# Shaping a minibinder against the hemophore HasA

The target was HasA, a heme-scavenging protein from Serratia marcescens: MAFSVNYDSSFGGYSIHDYLGQWASTFGDVNHTNGNVTDANSGGFYGGSLSGSQYAISSTANQVTAFVAGGNLTYTLFNEPAHTLYGQLDSLSFGDGLSGGDTSPYSIQVPDVSFGGLNLSSLQAQGHDGVVHQVVYGLMSGDTGALETALNGILDDYGLSVNSTFDQVAAATAVGVQHADSPELLAA

The starting binder had 88 residues: SERERERKREEARKRKKEAKKRMKKLVKKFKKGRDELSKGERAKRKKKLKKAMEKVAIPANFGDADDEDSNPKSEEEEFEKILNLFDQ

A model of the two together, with the target as the first chain:
């Protein structure tokens, strides 16, 4: 699958970096305390119990901010290397209000941004060093660094980076041009 | 550093302590009225409890290193012990 971005038009002038920083600041970290657990959809896997086509989680800080990771993902709750997410990560969606996960796939009620065609993969044996683990673990702890590194690797082929705006990235990826039209597309 | 390593251990202890409290609440909630359920209803409740327990355990332990406090086989045995309450 080819790399793509989708985003609410209000974010067109945001850099990817600025959006992700804003999202992470609102989401919080892995220190989810019991005071924030409610009947609200907190996430989990869709398609299996410790594996599936999606892994999603809502912030325990505000119970609204969420992400959905899509692909073919497995978690080693009872296997070694322990406590590792691995497999194929194809998409990440960000926004407010997590729904689904029981009889239907997870979705975000008020979507901000989604990335498709990430084509990131990790083997189980890589453990916590795997890129899939590092990306999702980072997001859960309010650290977008691993994701931004992966995005920069992809965007470099287009002459862009996480410091480019969503409008610039969408223009470049929509025409499938890598490096040739970047200055003119960035201006559009 | 030794100070950063100690901070991470304390954070992990807090997450695990809160997860344990949530586990106890889940088990108590799912056991209520169990004896009045049919065999099929108990099986469905067992699946829901398993999923709810996993939803608590995954974020509580996500990315934790393998050490004496993170034994996957012992964790699996504890899960099965709880879930077997619904096989009676």
């Amino acid at each position: 699958m080819a790399f793509s971005v989708n985003y609410d038009s209000s974010f067109g002038g945001y850099s990817i970096h600025d959006y992700l920083g804003q999202w992470a600041s609102t989401f919080g970290d892995v220190n989810h305390t019991n005071g924030n657990v409610t009947d609200a959809n907190s996430g989990g896997f869709y398609g299996g119990s410790l594996s599936g086509s999606q892994y999603a989680i809502s912030s325990t800080a505000n119970q609204v901010t969420a992400f959905v990771a899509g692909g073919n993902l497995t978690y080693t709750l009872f296997n070694e290397p322990a406590h590792t997410l691995y497999g194929q990560l194809d998409s990440l969606s960000f926004g407010d209000g997590l729904s689904g996960g029981d009889t239907s796939p997870y979705s975000i009620q008020v979507p901000d941004v989604s990335f498709g065609g990430l084509n990131l993969s990790s083997l189980q044996a890589q453990g916590h060093d795997g890129v899939v683990h590092q990306v999702v673990y980072g997001l859960m702890s309010g650290d977008t660094g691993a994701l931004e590194t992966a995005l920069n690797g992809i965007l470099d082929d287009y002459g862009l980076s996480v410091n480019s705006t969503f409008d610039q990235v969408a223009a470049a990826t929509a025409v499938g041009v890598q490096h040739a039209d970047s200055p003119e597309l960035l201006a559009a | 550093s030794e100070r950063e390593r100690e901070r991470k251990r304390e954070e992990a202890r807090k997450r695990k302590k809160e997860a344990k409290k949530r586990m106890k609440k889940l088990v108590k909630k799912f056991k209520k009225g169990r004896d009045e359920l049919s065999k099929g209803e108990r099986a469905k409740r067992k699946k829901k409890l398993k999923k709810a327990m996993e939803k608590v355990a995954i974020p509580a332990n996500f990315g934790d290193a393998d050490d004496e406090d993170s034994n996957p086989k012992s964790e699996e045995e504890e899960f099965e012990k709880i879930l077997n309450l619904f096989d009676q």

At the site's center, binder Ile58 and Phe62 lay against a largely hydrophobic surface that included target Phe45, Leu50, Tyr55, Tyr75 and Met140. The binder's first helix met the target loop around Asn31, and its third helix covered target Phe78. All structures were computed, and each verdict on binding came from scoring a predicted interface, not from measurement.

## Variant 1

Replacing three binder residues, with Lys51Phe, Lys55His and Pro72Tyr, made binding far less likely, by the model. The lysines had bonded to target Gly101 and rested on Gly43 and Gly44. Rings may suit those glycine-rich loops poorly, but no reliable placement emerged to check this.

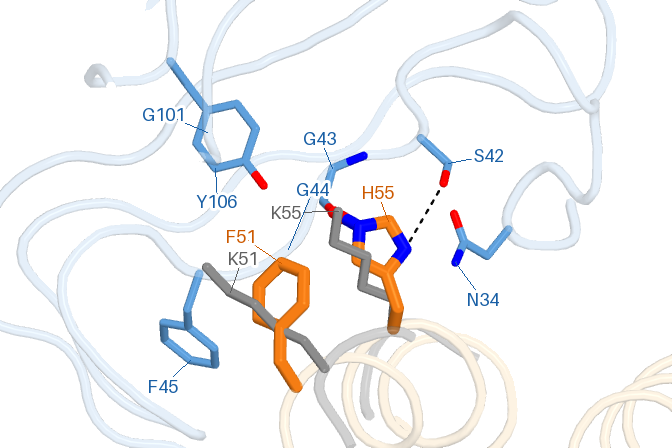
Lys55His and Lys51Phe near target Gly43 and Gly101, with old side chains gray, new ones orange and target residues blue. Dashes in these pictures mark polar contacts in a single prediction; a bond that most other predictions lack is treated as absent in the text.

## Variant 2

Lys47Glu, Glu54Gln and Gly63Ala were far inferior by the score to the current lead, still the starting design. The binder's position became uncertain. Its Gly63 had made backbone hydrogen bonds to target His83 and His128, which even an added methyl group might disturb.

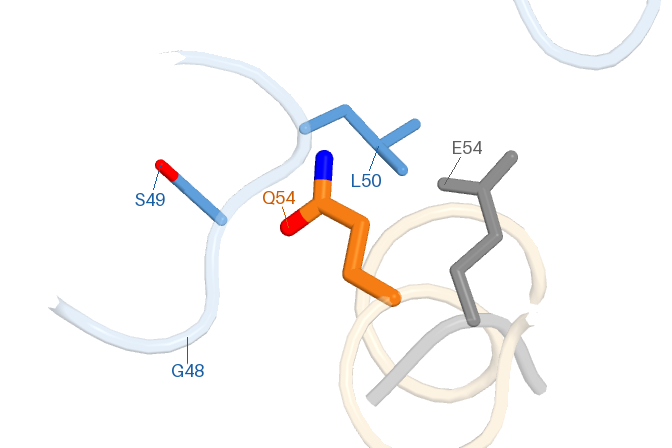
Glu54Gln near target Ser49 and Leu50, with the old binder overlaid on the new pose.

## Variant 3

With Lys55Arg, Asn61Gln and Phe79Tyr, the model judged binding less likely. Arginine gained hydrogen bonds to target Val37 and Ser42, and glutamine to Tyr75 and His83. However, the binder shifted and lost packing against target Leu50 and Leu77, perhaps outweighing those gains.

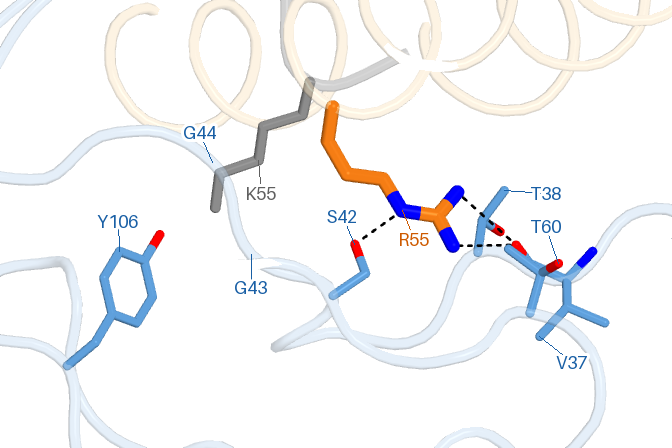
Lys55Arg beside target Val37 and Ser42.

## Variant 4

The score rated Phe62Thr, Gly63Arg and Pro72Leu far inferior. Binder Phe62 had nestled among target Tyr55, Tyr75, Leu85 and Met140, a space threonine probably could not fill. The complex was not confidently modelled, and the other replacements might share the blame.

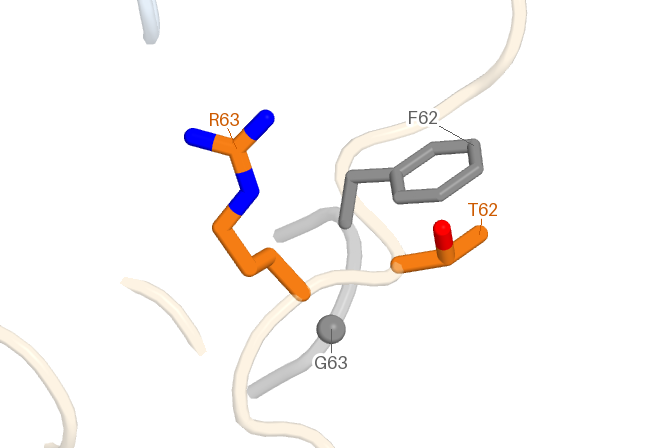
Phe62Thr and Gly63Arg, with the old binder overlaid on the new pose and no target residue near enough to draw.

## Variant 5

Arg22Asn, Pro72Trp and Glu75Ser left the design less likely to bind, by the model. Asparagine reached the backbone of target Thr33 and tryptophan stayed against Phe78, but serine gave up glutamate's contact with that ring. The binder moved, breaking its Gly63 bond to target His128.

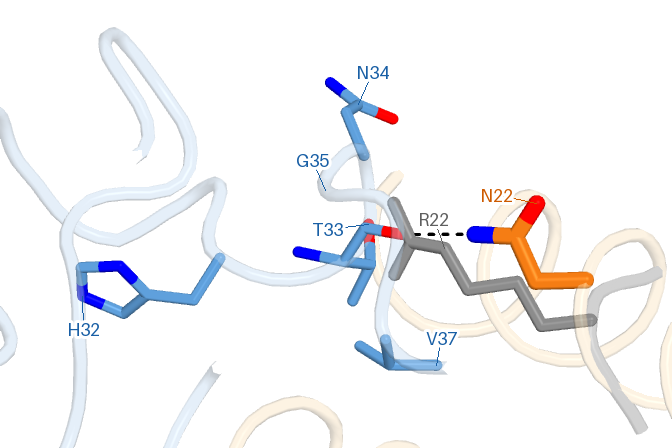
Arg22Asn beside target Thr33 and Gly35.

## Variant 6

Arg45Val, Asp66Glu and Phe79Met proved far inferior by the score. Of the original residues, only Phe79 had been firmly engaged, against target Leu77 and Phe78. Without a dependable new structure, the contacts could not explain so large a drop.

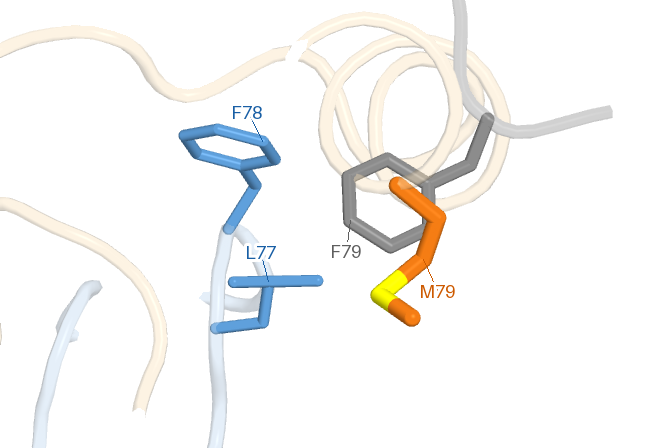
Phe79Met with target Leu77 and Phe78.

## Variant 7

Arg22Gln and Glu54Gln scored about level with the current lead and were not kept. Binder Gln22 hydrogen-bonded to the backbone of target Val37, and Gln54 to target Ser49, while the third helix lost some packing. Glu54Gln alone therefore seemed an unlikely cause of variant 2's decline.

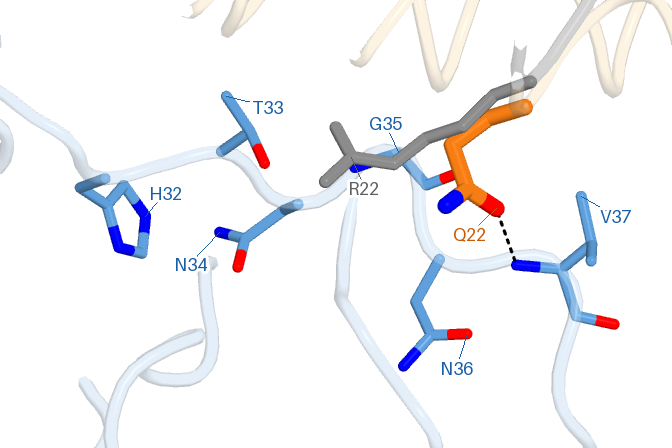
Arg22Gln along target Gly35, Asn36 and Val37.

## Variant 8

By the model, Arg15Phe, Ile58Phe and Asn61Leu made binding less likely. Binder Phe58 kept its aromatic neighbors but lost target Leu50 and a backbone bond to Tyr75. Although the other two replacements found extra packing, the binder shifted and its Gly63 lost its hydrogen bonds.

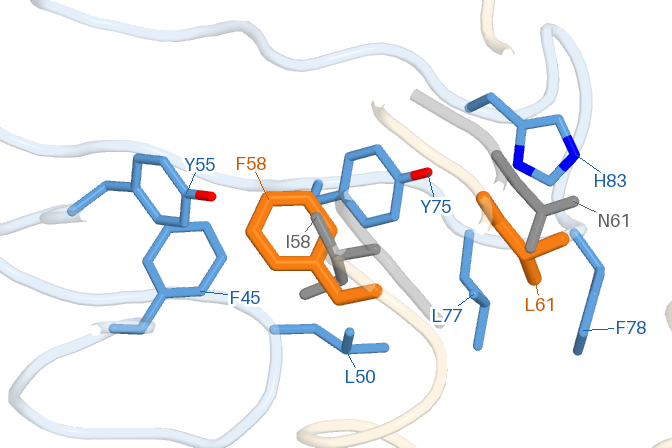
Ile58Phe and Asn61Leu among target Leu50, Tyr75 and His83.

## Variant 9

Glu11His, Arg15Tyr and Asp66Asn gave a design inferior by the score. Histidine remained against target Asn31, and tyrosine bonded to Asn36. Meanwhile binder Gly63 let go of target His83 and His128, suggesting that gains at the rim did not repay central losses.

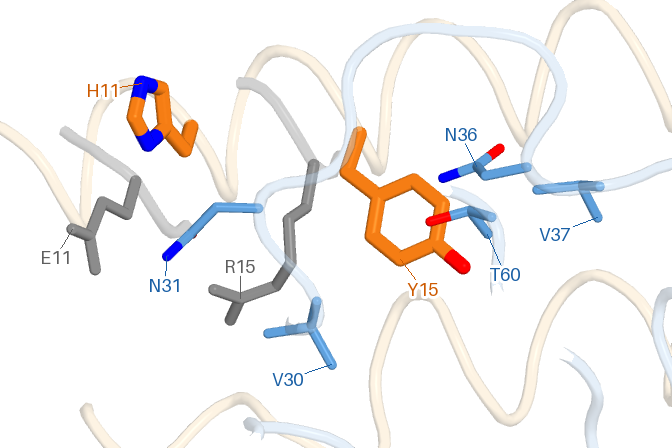
Arg15Tyr and Glu11His near target Asn31 and Asn36.

## Variant 10

Glu11Leu, Glu18Thr and Ile58Phe lowered the modelled likelihood of binding. Threonine bonded to target Asn34, but the binder shifted, its Phe58 lacked contact with target Leu50, and its Phe62 left target His133. As in variant 8, phenylalanine appeared to fit less well than branched isoleucine.

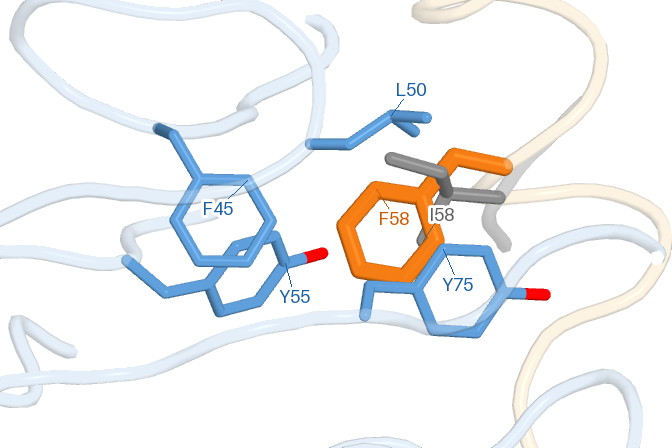
Ile58Phe amid target Phe45, Leu50, Tyr55 and Tyr75.

## Variant 11

Pro59Arg, Glu76Lys and Phe79Met were superior by the score, and this variant became the current lead. Arginine preserved proline's contact with target Ile57, added Val37 and donated a hydrogen bond to the Ser58 backbone, something proline cannot do. Lysine and methionine both lay against target Phe78. Arginine was a plausible contributor, though it was not tested alone.

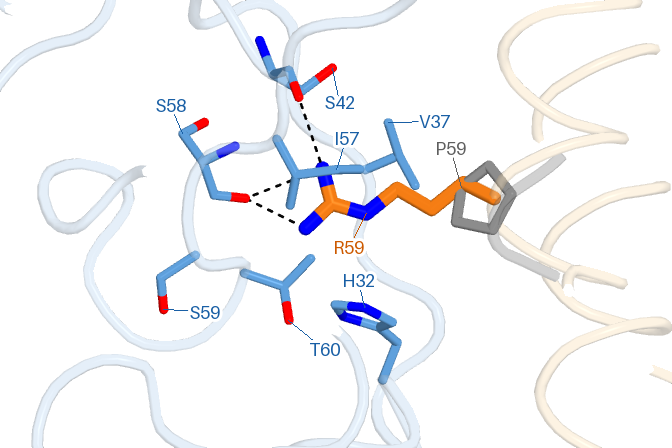
Pro59Arg beside target Val37, Ile57 and Ser58.

## Variant 12

Adding Ile58Tyr, Asp64His and Lys76Gln to that lead made binding less likely, by the model. Tyrosine retained isoleucine's partners, and the other two positions changed little. Yet binder Phe62 lost target Tyr55, hinting that a ring at position 58 crowded the center.

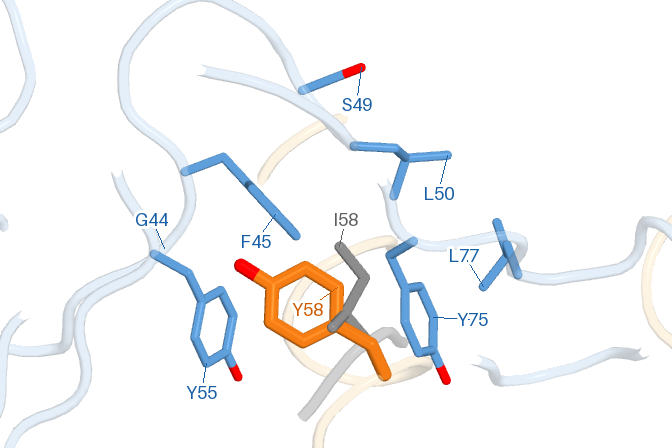
Ile58Tyr among target Phe45, Leu50 and Tyr55.

## Variant 13

With Glu54Ile, Asn61Ser and Ser70Tyr, the model found binding more likely, and all three were carried forward. Isoleucine offered target Leu50 a nonpolar partner, although contacts with Ser49 and Leu77 disappeared. The small serine hydrogen-bonded to target Tyr75. Where binder Ser70 had only grazed target His83, tyrosine covered Ala82 and His83 and bonded to the Asn79 backbone. Any of these could have helped.

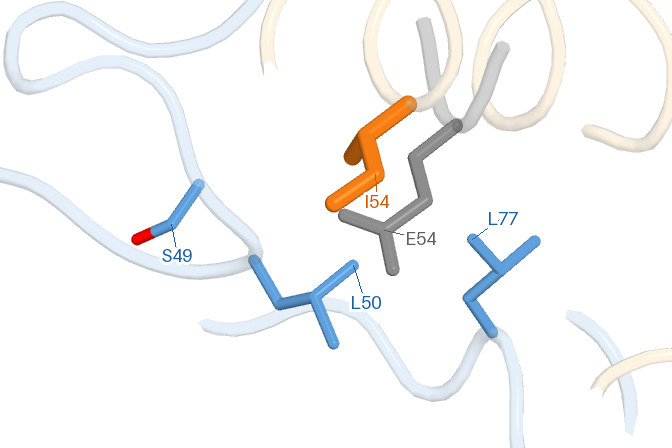
Glu54Ile near target Ser49, Leu50 and Leu77.

## Variant 14

Lys55Arg and Ala65Gly were slightly superior by the score and joined the current lead. Lysine had simply rested on target Gly43 and Gly44. Arginine, with its several donors, bonded to target Tyr106 and the backbones of Gly43, Phe45 and Gly101, while binder Gly65 made little contact. This network, absent in variant 3, might explain the small gain.

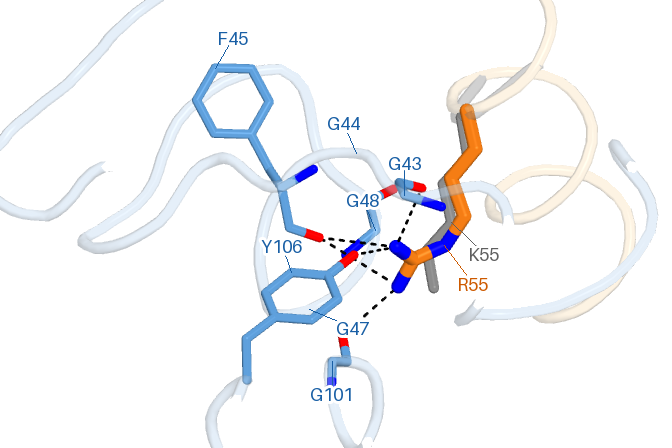
Lys55Arg with target Gly43, Phe45, Gly101 and Tyr106.

## Variant 15

Arg55Gln, Ser61Phe and Asp64Gln made a less likely binder, by the model. Binder Gln55 bonded to the backbones of target Phe45 and Ser49, a sparser network than arginine's. Phenylalanine could not reproduce serine's bond to target Tyr75, and binder position 64 lost its backbone bond to target His83.

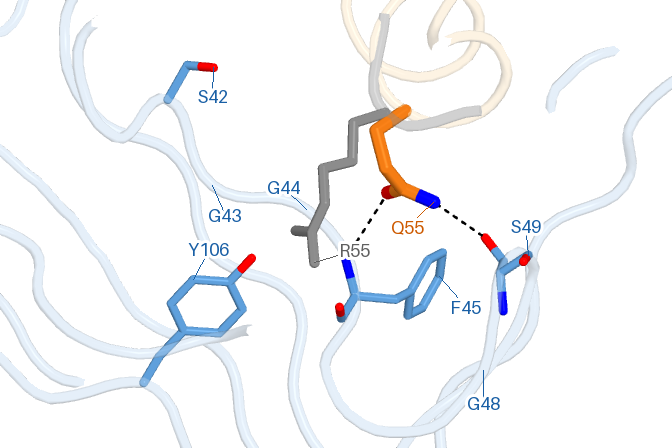
Arg55Gln near target Phe45 and Ser49.

## Variant 16

By the score, Arg15His, Arg22Leu and Val56Trp were inferior. Histidine still touched target His32 but without arginine's hydrogen bond. Leucine and tryptophan traded target Val37 for Gly35 and Ser42, respectively. Binder Arg55 also lost bonds, possibly displaced by its bulkier neighbor.

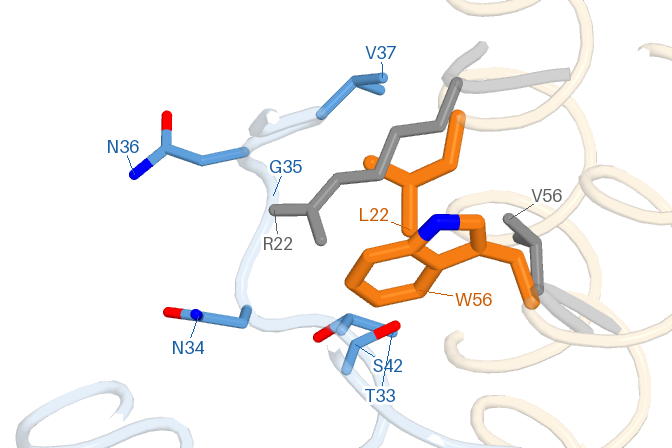
Arg22Leu and Val56Trp around target Gly35, Val37 and Ser42.

## Variant 17

Arg59Met, Ser61Met and Lys76Ile rendered binding far less likely, by the model. All three still packed against the target, but the methionines forfeited hydrogen bonds to target Ser42, Ser58 and Tyr75. Despite a new backbone bond to target His32, nonpolar bulk seemed a poor substitute.

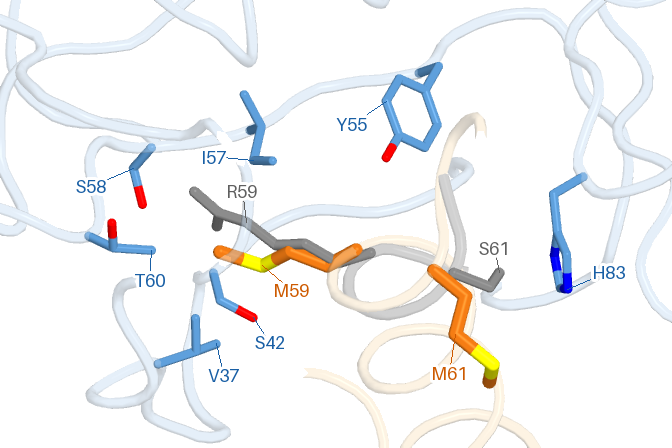
Arg59Met and Ser61Met near target Ser42, Ser58 and His83.

## Variant 18

The combination of Arg22Leu, Leu26Ile and Ala60Met was inferior by the score. Leucine and isoleucine met target Thr38, while methionine settled on His32 and Thr33. Binder Arg15 lost its hold on target His32, perhaps because methionine competed for space that alanine had left open.

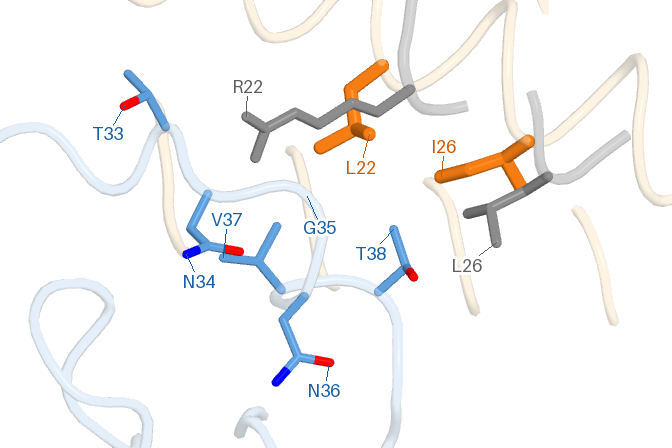
Arg22Leu and Leu26Ile beside target Val37 and Thr38.

## Variant 19

With Val56Phe, Tyr70Thr and Pro72Asp, binding became far less likely, by the model. Phenylalanine only brushed target Val37, and threonine kept none of tyrosine's contacts. Aspartate stayed on target Phe78 but brought a negative charge near Glu80, probably adding repulsion to the lost packing.

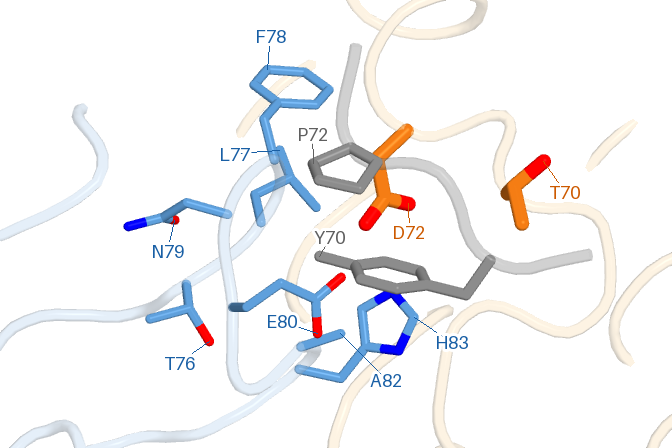
Pro72Asp and Tyr70Thr near target Phe78, Glu80 and His83.

## The final design and what HasA asked of it

Variant 14 was the best overall, far superior to the start by the score. It carried Glu54Ile, Lys55Arg, Pro59Arg, Asn61Ser, Ala65Gly, Ser70Tyr, Glu76Lys and Phe79Met.

Its sequence was: SERERERKREEARKRKKEAKKRMKKLVKKFKKGRDELSKGERAKRKKKLKKAMIRVAIRASFGDGDDEDYNPKSEKEEMEKILNLFDQ

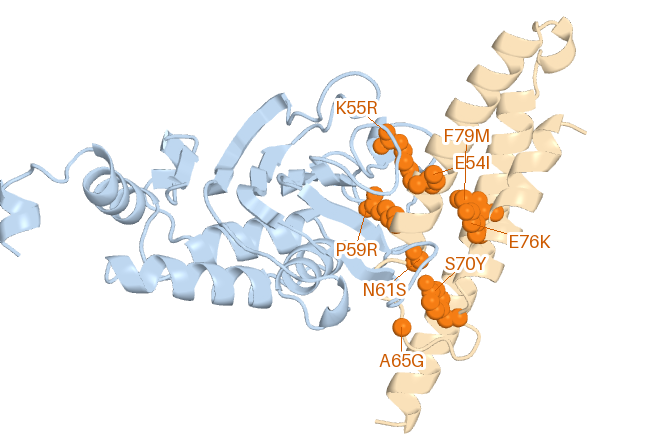
The final complex, with the target pale blue, the binder pale orange and side chains that differ from the start as orange spheres.

Because replacements came in groups, each positional preference remained an inference. The predictions favored a hydrophobic center on the binder, with branched Ile58 and aromatic Phe62 against target Tyr55 and Tyr75, followed by a glycine bonding to target His83. Around it they favored hydrogen-bond donors: arginines at binder positions 55 and 59 for the target's backbone, a small serine at 61 for target Tyr75, and Arg15 for target His32. Binder Tyr70 supplied a ring beside target His83, while binder Pro72, Lys76 and Met79 surrounded target Phe78.

The predictions disfavored designs with rings at binder positions 56 or 58, larger residues at 63, bulky nonpolar side chains at 59 or 61, or an acid near target Glu80. Above all, they weighed against buying contacts at the rim at the center's expense.